The target is an ATP-binding protein from a Cyclobacteriaceae bacterium, possibly a single domain of it: MKNSIQISCKRQNLKDVRKFVASNLEQTKLTAVDINALILAVDEVCANVIIHSNKCDENQKLEVFAELKKEEVIFEVIDNGLGYDLRKHEAPNLKDIVKAKRKGGVGLLLVQKIMDEIDFVPYNKGHIIRLVKHI

The starting binder is a nanobody: QVQLVESGGGSVQAGGSLRLSCAASGVTDGIDFMGWFRQAPGKQREFVAAIYVGFGVTYYADSVKGRFTITRDNAKNTMYLQMDSLKPEDTAVYYCNALEILRGSGSEQYWGQGTQVTVSS

Here is the predicted structure of the unmutated complex.
């Protein structure tokens, strides 16, 4: 099962991302606790993309992809579309995530605790952030 | 393990059209994105268009949006780039690209050999 959502790059639109995540998990065997944890993880990744892109305007988009497989769920967050050259840097390491003491920054450590796999994949001028949870 | 073969390049006058093809072979089940990049002489390779294979979502560089259309034939493992309203600045070698996201290991990118597109004024 595959679904996606595209929203304007504004924090107020994260409620739509949270609803999107919840709806994609409704038919799973996951508990409400697990579902809420996954919502938090995806929400925190999206919030950090919005904050760090420094491009929260009406022309910027945040895309979230969901794929439900038999033994896992995969969420992917694509920042600013693949056609933008935002940055050429390595994926954040754990020290940088822990040290990110901005408003909401500590939540990325929780994402690592919640998700079984996290991959930061540069492609062209953007990034694909893949989050995998085994179910 | 993935091989990409482009075709469809050539010469055309400004305002004309060309259609590029990219056939993928080998172990293609893991490909997440397919796309086109181009490189003009003396310039860096630049993004043109891509498709998220499993979702069908497409992406375009601003310079080609509205003129180029990327599509994919899942049955043939072939991607196409329809290029309309061509301009001299579209002159470049066009490369087919595929991206596979590897679990915990980053990614693999595969490249074709390139096909020349020349647009004369």
């Amino acid at each position: 099962m595959k679904n996606s959502i595209q929203i304007s790059c504004k924090r107020q639109n994260l409620k739509d991302v949270r609803k999107f995540v919840a709806s994609n998990l409704e038919q799973t065997k996951l508990t409400a606790v697990d579902i809420n944890a996954l919502i938090l993880a995806v929400d925190e990744v999206c919030a950090n993309v919005i904050i760090h892109s420094n491009k929260c305007d009406e022309n910027q988009k945040l895309e979230v992809f969901a794929e439900l497989k038999k033994e896992e769920v995969i969420f992917e967050v694509i920042d600013n579309g693949l056609g933008y050259d935002l940055r050429k840097h390595e994926a954040p390491n754990l020290k940088d995530i822990v040290k990110a003491k901005r408003k909401g920054g500590v939540g990325l450590l929780l994402v690592q605790k919640i998700m079984d796999e996290i991959d930061f994949v540069p492609y062209n001028k953007g990034h694909i952030i893949r989050l995998v949870k085994h179910i | 393990q993935v091989q990409l073969v482009e075709s469809g390049g050539g010469s055309v006058q400004a305002g004309g059209s060309l259609r590029l093809s990219c056939a993928a072979s080998g172990v293609t089940d893991g490909i997440d994105f397919m796309g086109w990049f181009r490189q003009a002489p003396g310039k860096q390779r630049e993004f043109v268009a891509a498709i998220y294979v499993g979702f069908g979502v497409t992406y375009y560089a601003d310079s080609v949006k509205g003129r180029f259309t990327i599509t994919r034939d899942n049955a043939k493992n072939t991607m196409y780039l329809q290029m309309d309203s061509l301009k001299p600045e579209d002159t470049a070698v066009y490369y087919c690209n595929a991206l596979e996201i590897l679990r915990g290991s980053g990614s693999e990118q595969y490249w074709g050999q390139g096909t020349q597109v020349t647009v004369s004024s």

The site lies mostly on the target's strands. Its nonpolar side chains include F65, I78, V121, Y123, I128 and the loop residue L82, and its charged ones include E63, E76, E117, D119 and R130. Numbering runs sequentially along each chain, without an antibody scheme. All structures and binding effects here are computed, and none has been tested experimentally.

Each mutant is built on the best design so far, the incumbent, and compared with it. Substitutions always belong to the binder.

## Mutant 1

Problem. T28 in CDR1 has no steady contact. In CDR3, L99 rests on target V121 and Y123, and S105 grazes target D119. What does T28I+L99F+S105N do?

Solution. It ranks far worse, so the starting design remains the incumbent. No reliable binding arrangement emerges, leaving no new contacts to read and no way to assign blame.

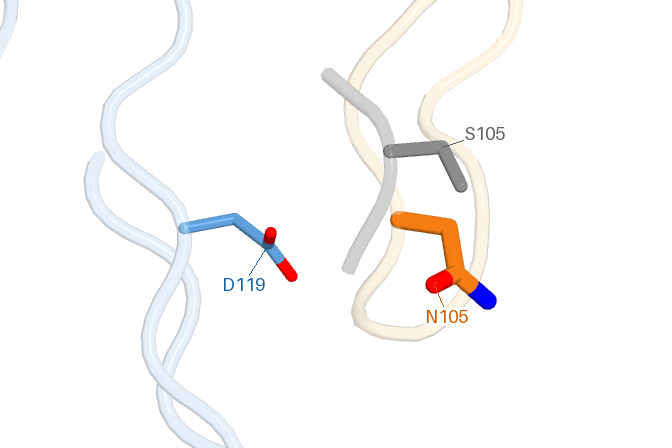
S105N near target D119, with the old side chain gray, the new one orange and the target blue. Throughout, dashed lines are the polar contacts of just the one model drawn; the discussion ignores those that don't recur across predictions.

## Mutant 2

Problem. Y52 in CDR2 lies against target F65 and I78 and hydrogen-bonds to target E76. L99 covers target V121 and Y123. How does Y52R+L99I compare?

Solution. It ranks about the same and is not adopted. R52 keeps F65 and forms a salt bridge with E76, but leaves I78 and approaches the like charge of target R130. I99 reaches only Y123. Binder F37 also loses Y123, and binder G54 its backbone hydrogen bond to target K2. Gains and losses plausibly cancel.

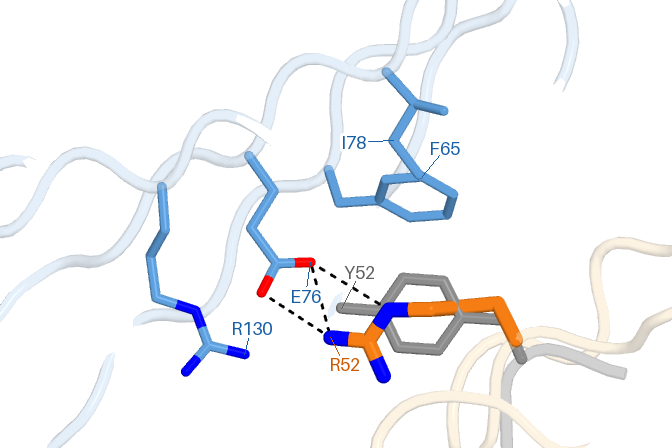
Y52R with target F65, E76, I78 and R130.

## Mutant 3

Problem. In CDR3, I101 nestles against target V121, I128 and R130. R103 pairs with target E72 and leans on target E117. What follows from I101D+R103N?

Solution. The pair is expected to hurt binding severely, and its placement is uncertain. Aspartate probably suits the nonpolar patch poorly, while asparagine cannot supply a salt bridge. Either could be responsible.

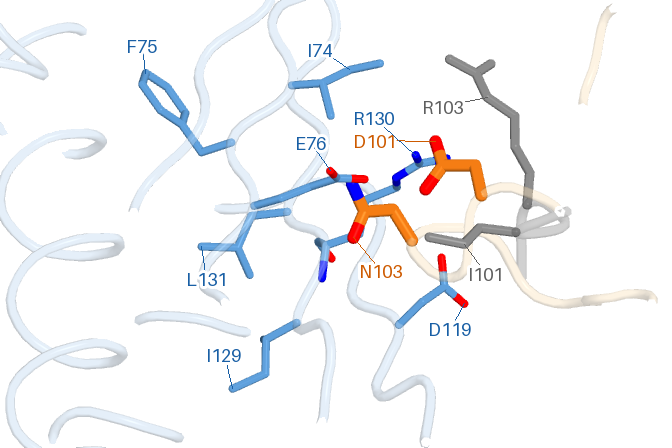
I101D+R103N with target residues including E76, D119 and R130.

## Mutant 4

Problem. Y52 meets target F65, I78 and E76, the backbone of G54 bonds to target K2, and I101 touches target V121, I128 and R130. Where does Y52T+G54Y+I101R land?

Solution. Far below the incumbent, with no dependable model of the complex. Threonine may be too short to reach E76, tyrosine may restrict a backbone that glycine leaves flexible, and R101 would face the positive R130.

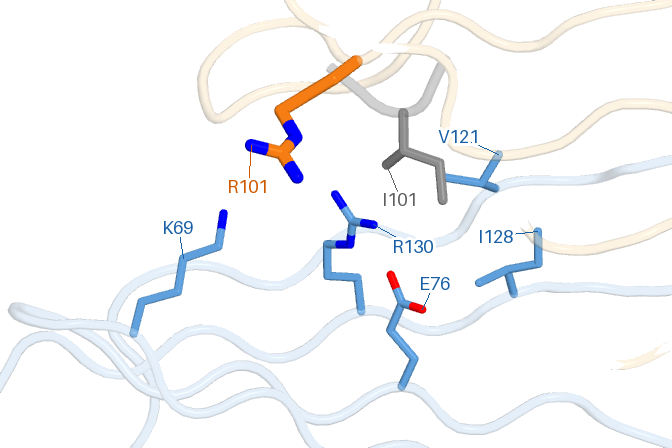
I101R with target E76, V121, I128 and R130.

## Mutant 5

Problem. Y59 in CDR2 hydrogen-bonds to target E63 and lies against both it and target L82. R103 contacts target E72 and E117. Does Y59R+R103Y help or hurt?

Solution. It is expected to hurt greatly, and the docking is unresolved. Arginine could in principle pair with E63, but may replace the ring against L82 poorly. Meanwhile, position 103 loses its charge beside two glutamates.

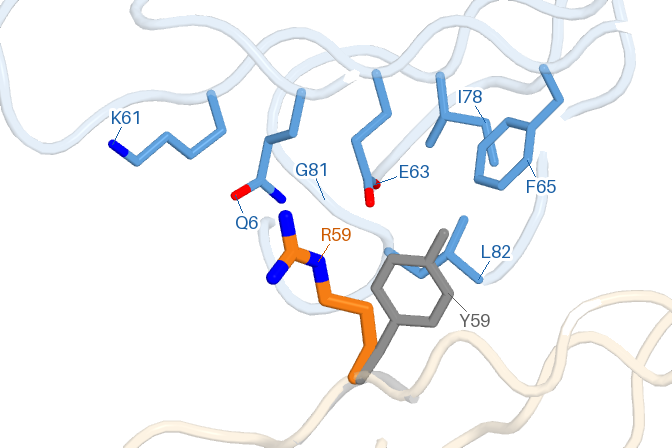
Y59R with target E63, F65, I78 and L82.

## Mutant 6

Problem. A50 in CDR2 just brushes target Y123, while I101 sits on target V121, I128 and R130. What about A50P+I101D?

Solution. This mutant ranks much worse and has no trustworthy bound structure. Even with R130 available as a partner, aspartate again appears in a steep decline, perhaps because its charge is costly to bury. Proline could also distort the binder's strand.

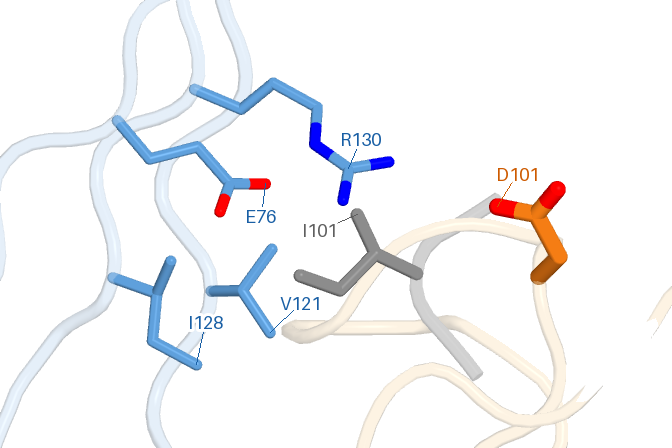
I101D with target E76, V121, I128 and R130.

## Mutant 7

Problem. Y59 engages target E63 and L82, and I101 engages target V121, I128 and R130. How does Y59K+I101P fare?

Solution. A large loss in binding is expected, with no settled orientation. Lysine, like arginine, trades a flat ring for a flexible charged chain. Proline is nonpolar, but it has less reach than isoleucine and may bend CDR3 away.

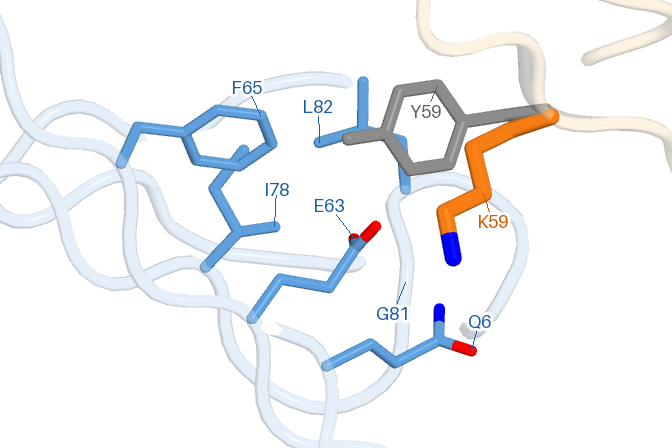
Y59K with target E63, F65, I78 and L82.

## Mutant 8

Problem. Y52 and Y59 hydrogen-bond to target E76 and E63 respectively, each beside nonpolar contacts. L102 in CDR3 skims target D119. What is the effect of Y52E+Y59H+L102Y?

Solution. The ranking is far worse, and the interface cannot be modeled reliably. E52 would likely repel E76, and histidine may fall short of the contacts Y59 makes. The part played by L102Y is unknown.

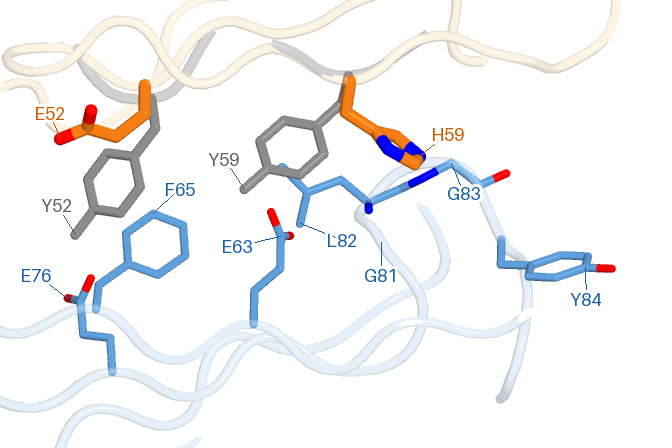
Y52E+Y59H with target E63, F65, E76 and L82.

## Mutant 9

Problem. Y52 contacts target F65, I78 and E76, and N97 in CDR3 hydrogen-bonds to target Y123. What happens with Y52H+N97G?

Solution. It ranks much worse, without a convincing fit to the target. Histidine keeps a ring but may not span the distance to E76. Glycine removes the side chain bonding to Y123 and could loosen the base of CDR3.

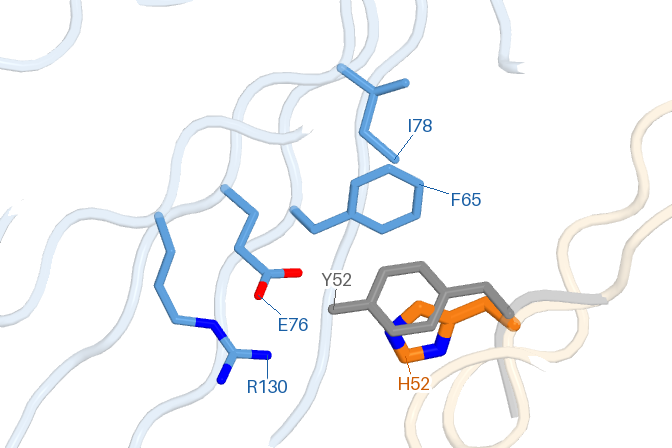
Y52H with target F65, E76, I78 and R130.

## Mutant 10

Problem. Y52 holds target F65, I78 and E76. In CDR3, S105 lightly touches target D119, and G106 grazes D119 and target V121. How does Y52R+S105N+G106T rank?

Solution. It ranks better and becomes the incumbent. R52 again rests on F65 and pairs with E76, close to target R130. N105 hydrogen-bonds to D119 through its own backbone and also bonds to the backbone of target F120, while T106 only brushes V121. As in mutant 2, binder F37 and G54 lose their contacts, and here binder R103 also nears the like-charged R130.

Since Y52R previously came with no net gain, the new bonds at 105 are a plausible explanation, though the accompanying substitutions differ too.

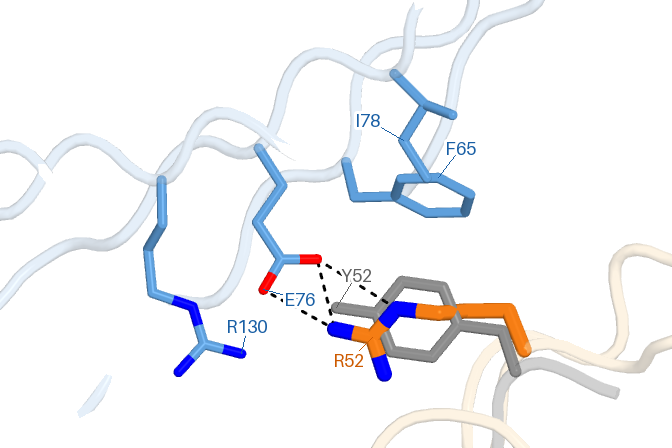
Y52R with target F65, E76, I78 and R130.

## Mutant 11

Problem. F33 in CDR1 now spans target I78, L82, Y123 and I128. L99 rests on target Y123, and N105 bonds to target D119 and F120. What does F33L+L99A+N105K bring?

Solution. It is expected to hurt badly, and no clear binding mode remains. Shrinking two side chains that share Y123 probably leaves the nonpolar patch underfilled. Lysine may also disturb the hydrogen bonds at 105.

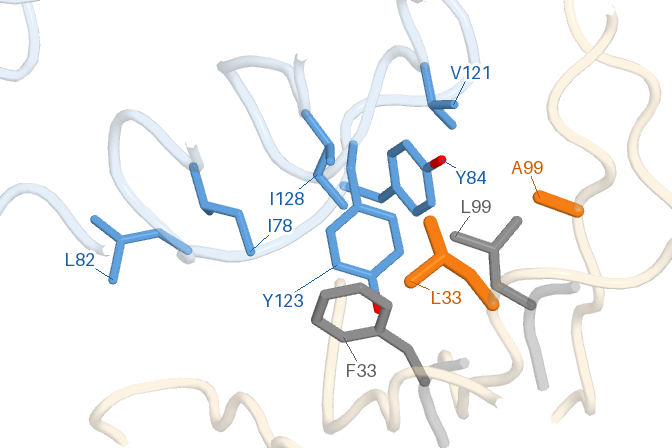
F33L+L99A with target I78, L82, V121, Y123 and I128.

## Mutant 12

Problem. G30 in CDR1 has no lasting contact, and L99 touches only target Y123. Which way does G30S+L99F go?

Solution. It is expected to help, and both substitutions are carried forward. S30 stays clear of the target, while F99 covers target V121, Y123 and I128. Binder R103 loses its salt bridge with target E72 but also its proximity to target R130. Fuller nonpolar packing is the likeliest benefit, although G30S may contribute.

Both L99F and S105N appeared in mutant 1, so that decline may reflect T28I or the different surrounding sequence.

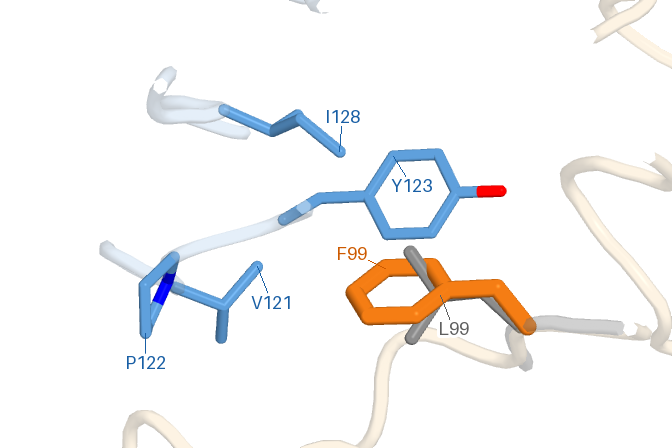
L99F with target V121, P122, Y123 and I128.

## Mutant 13

Problem. Neither D29 in CDR1 nor E100 in CDR3 touches the target consistently. What comes of D29S+E100R?

Solution. The mutant ranks better and takes over as incumbent. Neither new residue makes a steady contact, so the contacts do not explain the gain. A more positive binder might suit the site's acidic residues, but that is conjecture.

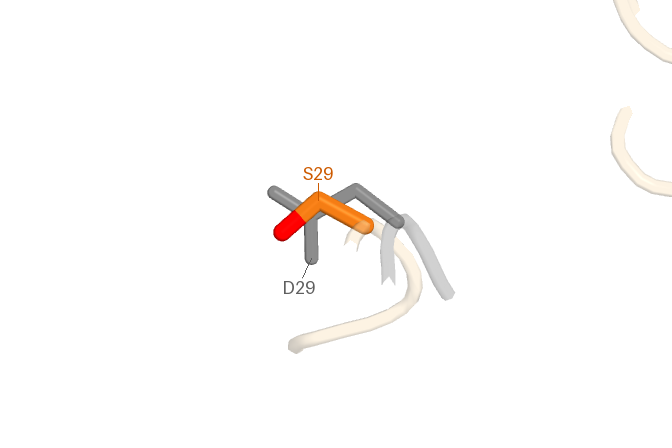
D29S, with no target residue close enough to be drawn.

## Mutant 14

Problem. V57 in CDR2 presses on target F65. R103 now lies against target E117 and forms a salt bridge with it. How does V57A+R103E do?

Solution. It ranks far worse, with its position on the target in doubt. Glutamate would turn the attraction to E117 into repulsion, and alanine would cover less of F65. The incumbent stands.

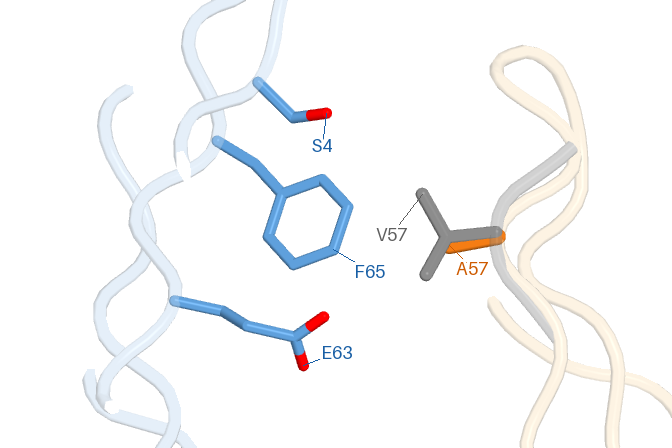
V57A with target S4, E63 and F65.

## Mutant 15

Problem. F55 in CDR2 lies across target K2, N3, F65 and A66. F99 rests on target V121 and Y123, and R103 pairs with target E117. What is the verdict on F55L+F99Y+R103H?

Solution. The set is expected to hurt heavily and yields no credible complex. Leucine offers less surface, tyrosine brings a hydroxyl to a largely nonpolar patch, and the shorter, mostly neutral histidine is unlikely to keep the salt bridge.

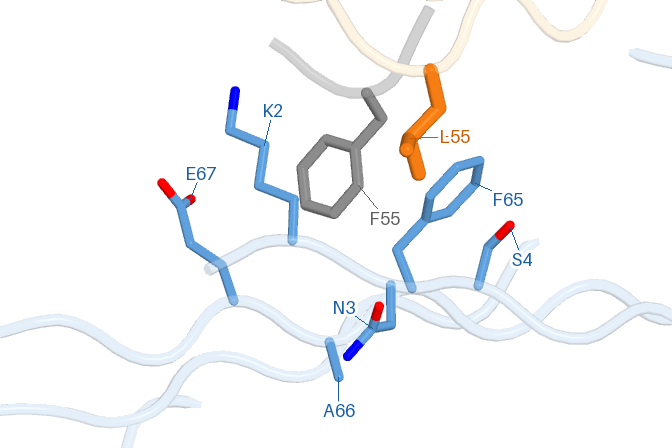
F55L with target K2, N3, F65 and A66.

## What the target wants

The best design is mutant 13, which carries D29S+G30S+Y52R+L99F+E100R+S105N+G106T. It ranks far better than the start, and its interface is predicted with confidence: QVQLVESGGGSVQAGGSLRLSCAASGVTSSIDFMGWFRQAPGKQREFVAAIRVGFGVTYYADSVKGRFTITRDNAKNTMYLQMDSLKPEDTAVYYCNAFRILRGNTSEQYWGQGTQVTVSS

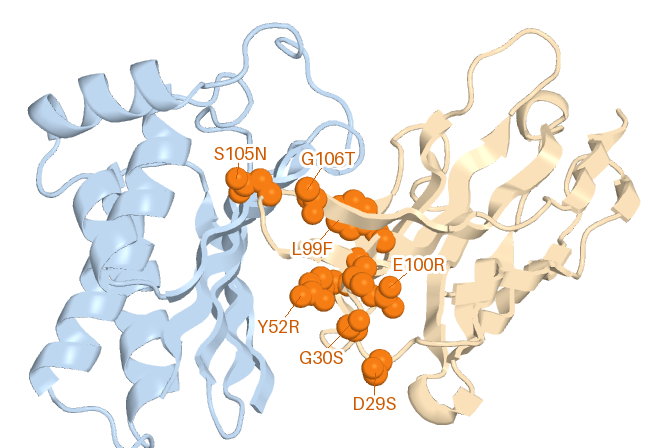
The final complex, with the target pale blue, the binder pale orange and side chains that differ from the start as orange spheres.

No substitution is tested alone, so the preferences at individual positions are inferences.

The predictions favor broad nonpolar coverage of two patches. Binder F33, F99 and I101 share the patch formed by target V121, Y123 and I128, with F33 extending to target I78 and L82. Binder F55 and V57 cover target F65, helped by R52.

Around these patches, the models favor matched polar partners. Binder position 52 needs a long hydrogen-bond donor, arginine or tyrosine, for target E76. Binder Y59 serves both target E63 and L82, binder R103 pairs with target E117, and binder D32 with target R130. Binder G104 and N105 add hydrogen bonds along the target strand at D119 and F120.

The predictions argue against markedly shrinking the nonpolar contacts, placing a charge or proline at binder position 101, replacing Y59, removing the positive charge at 103, or setting an acid opposite the target's glutamates.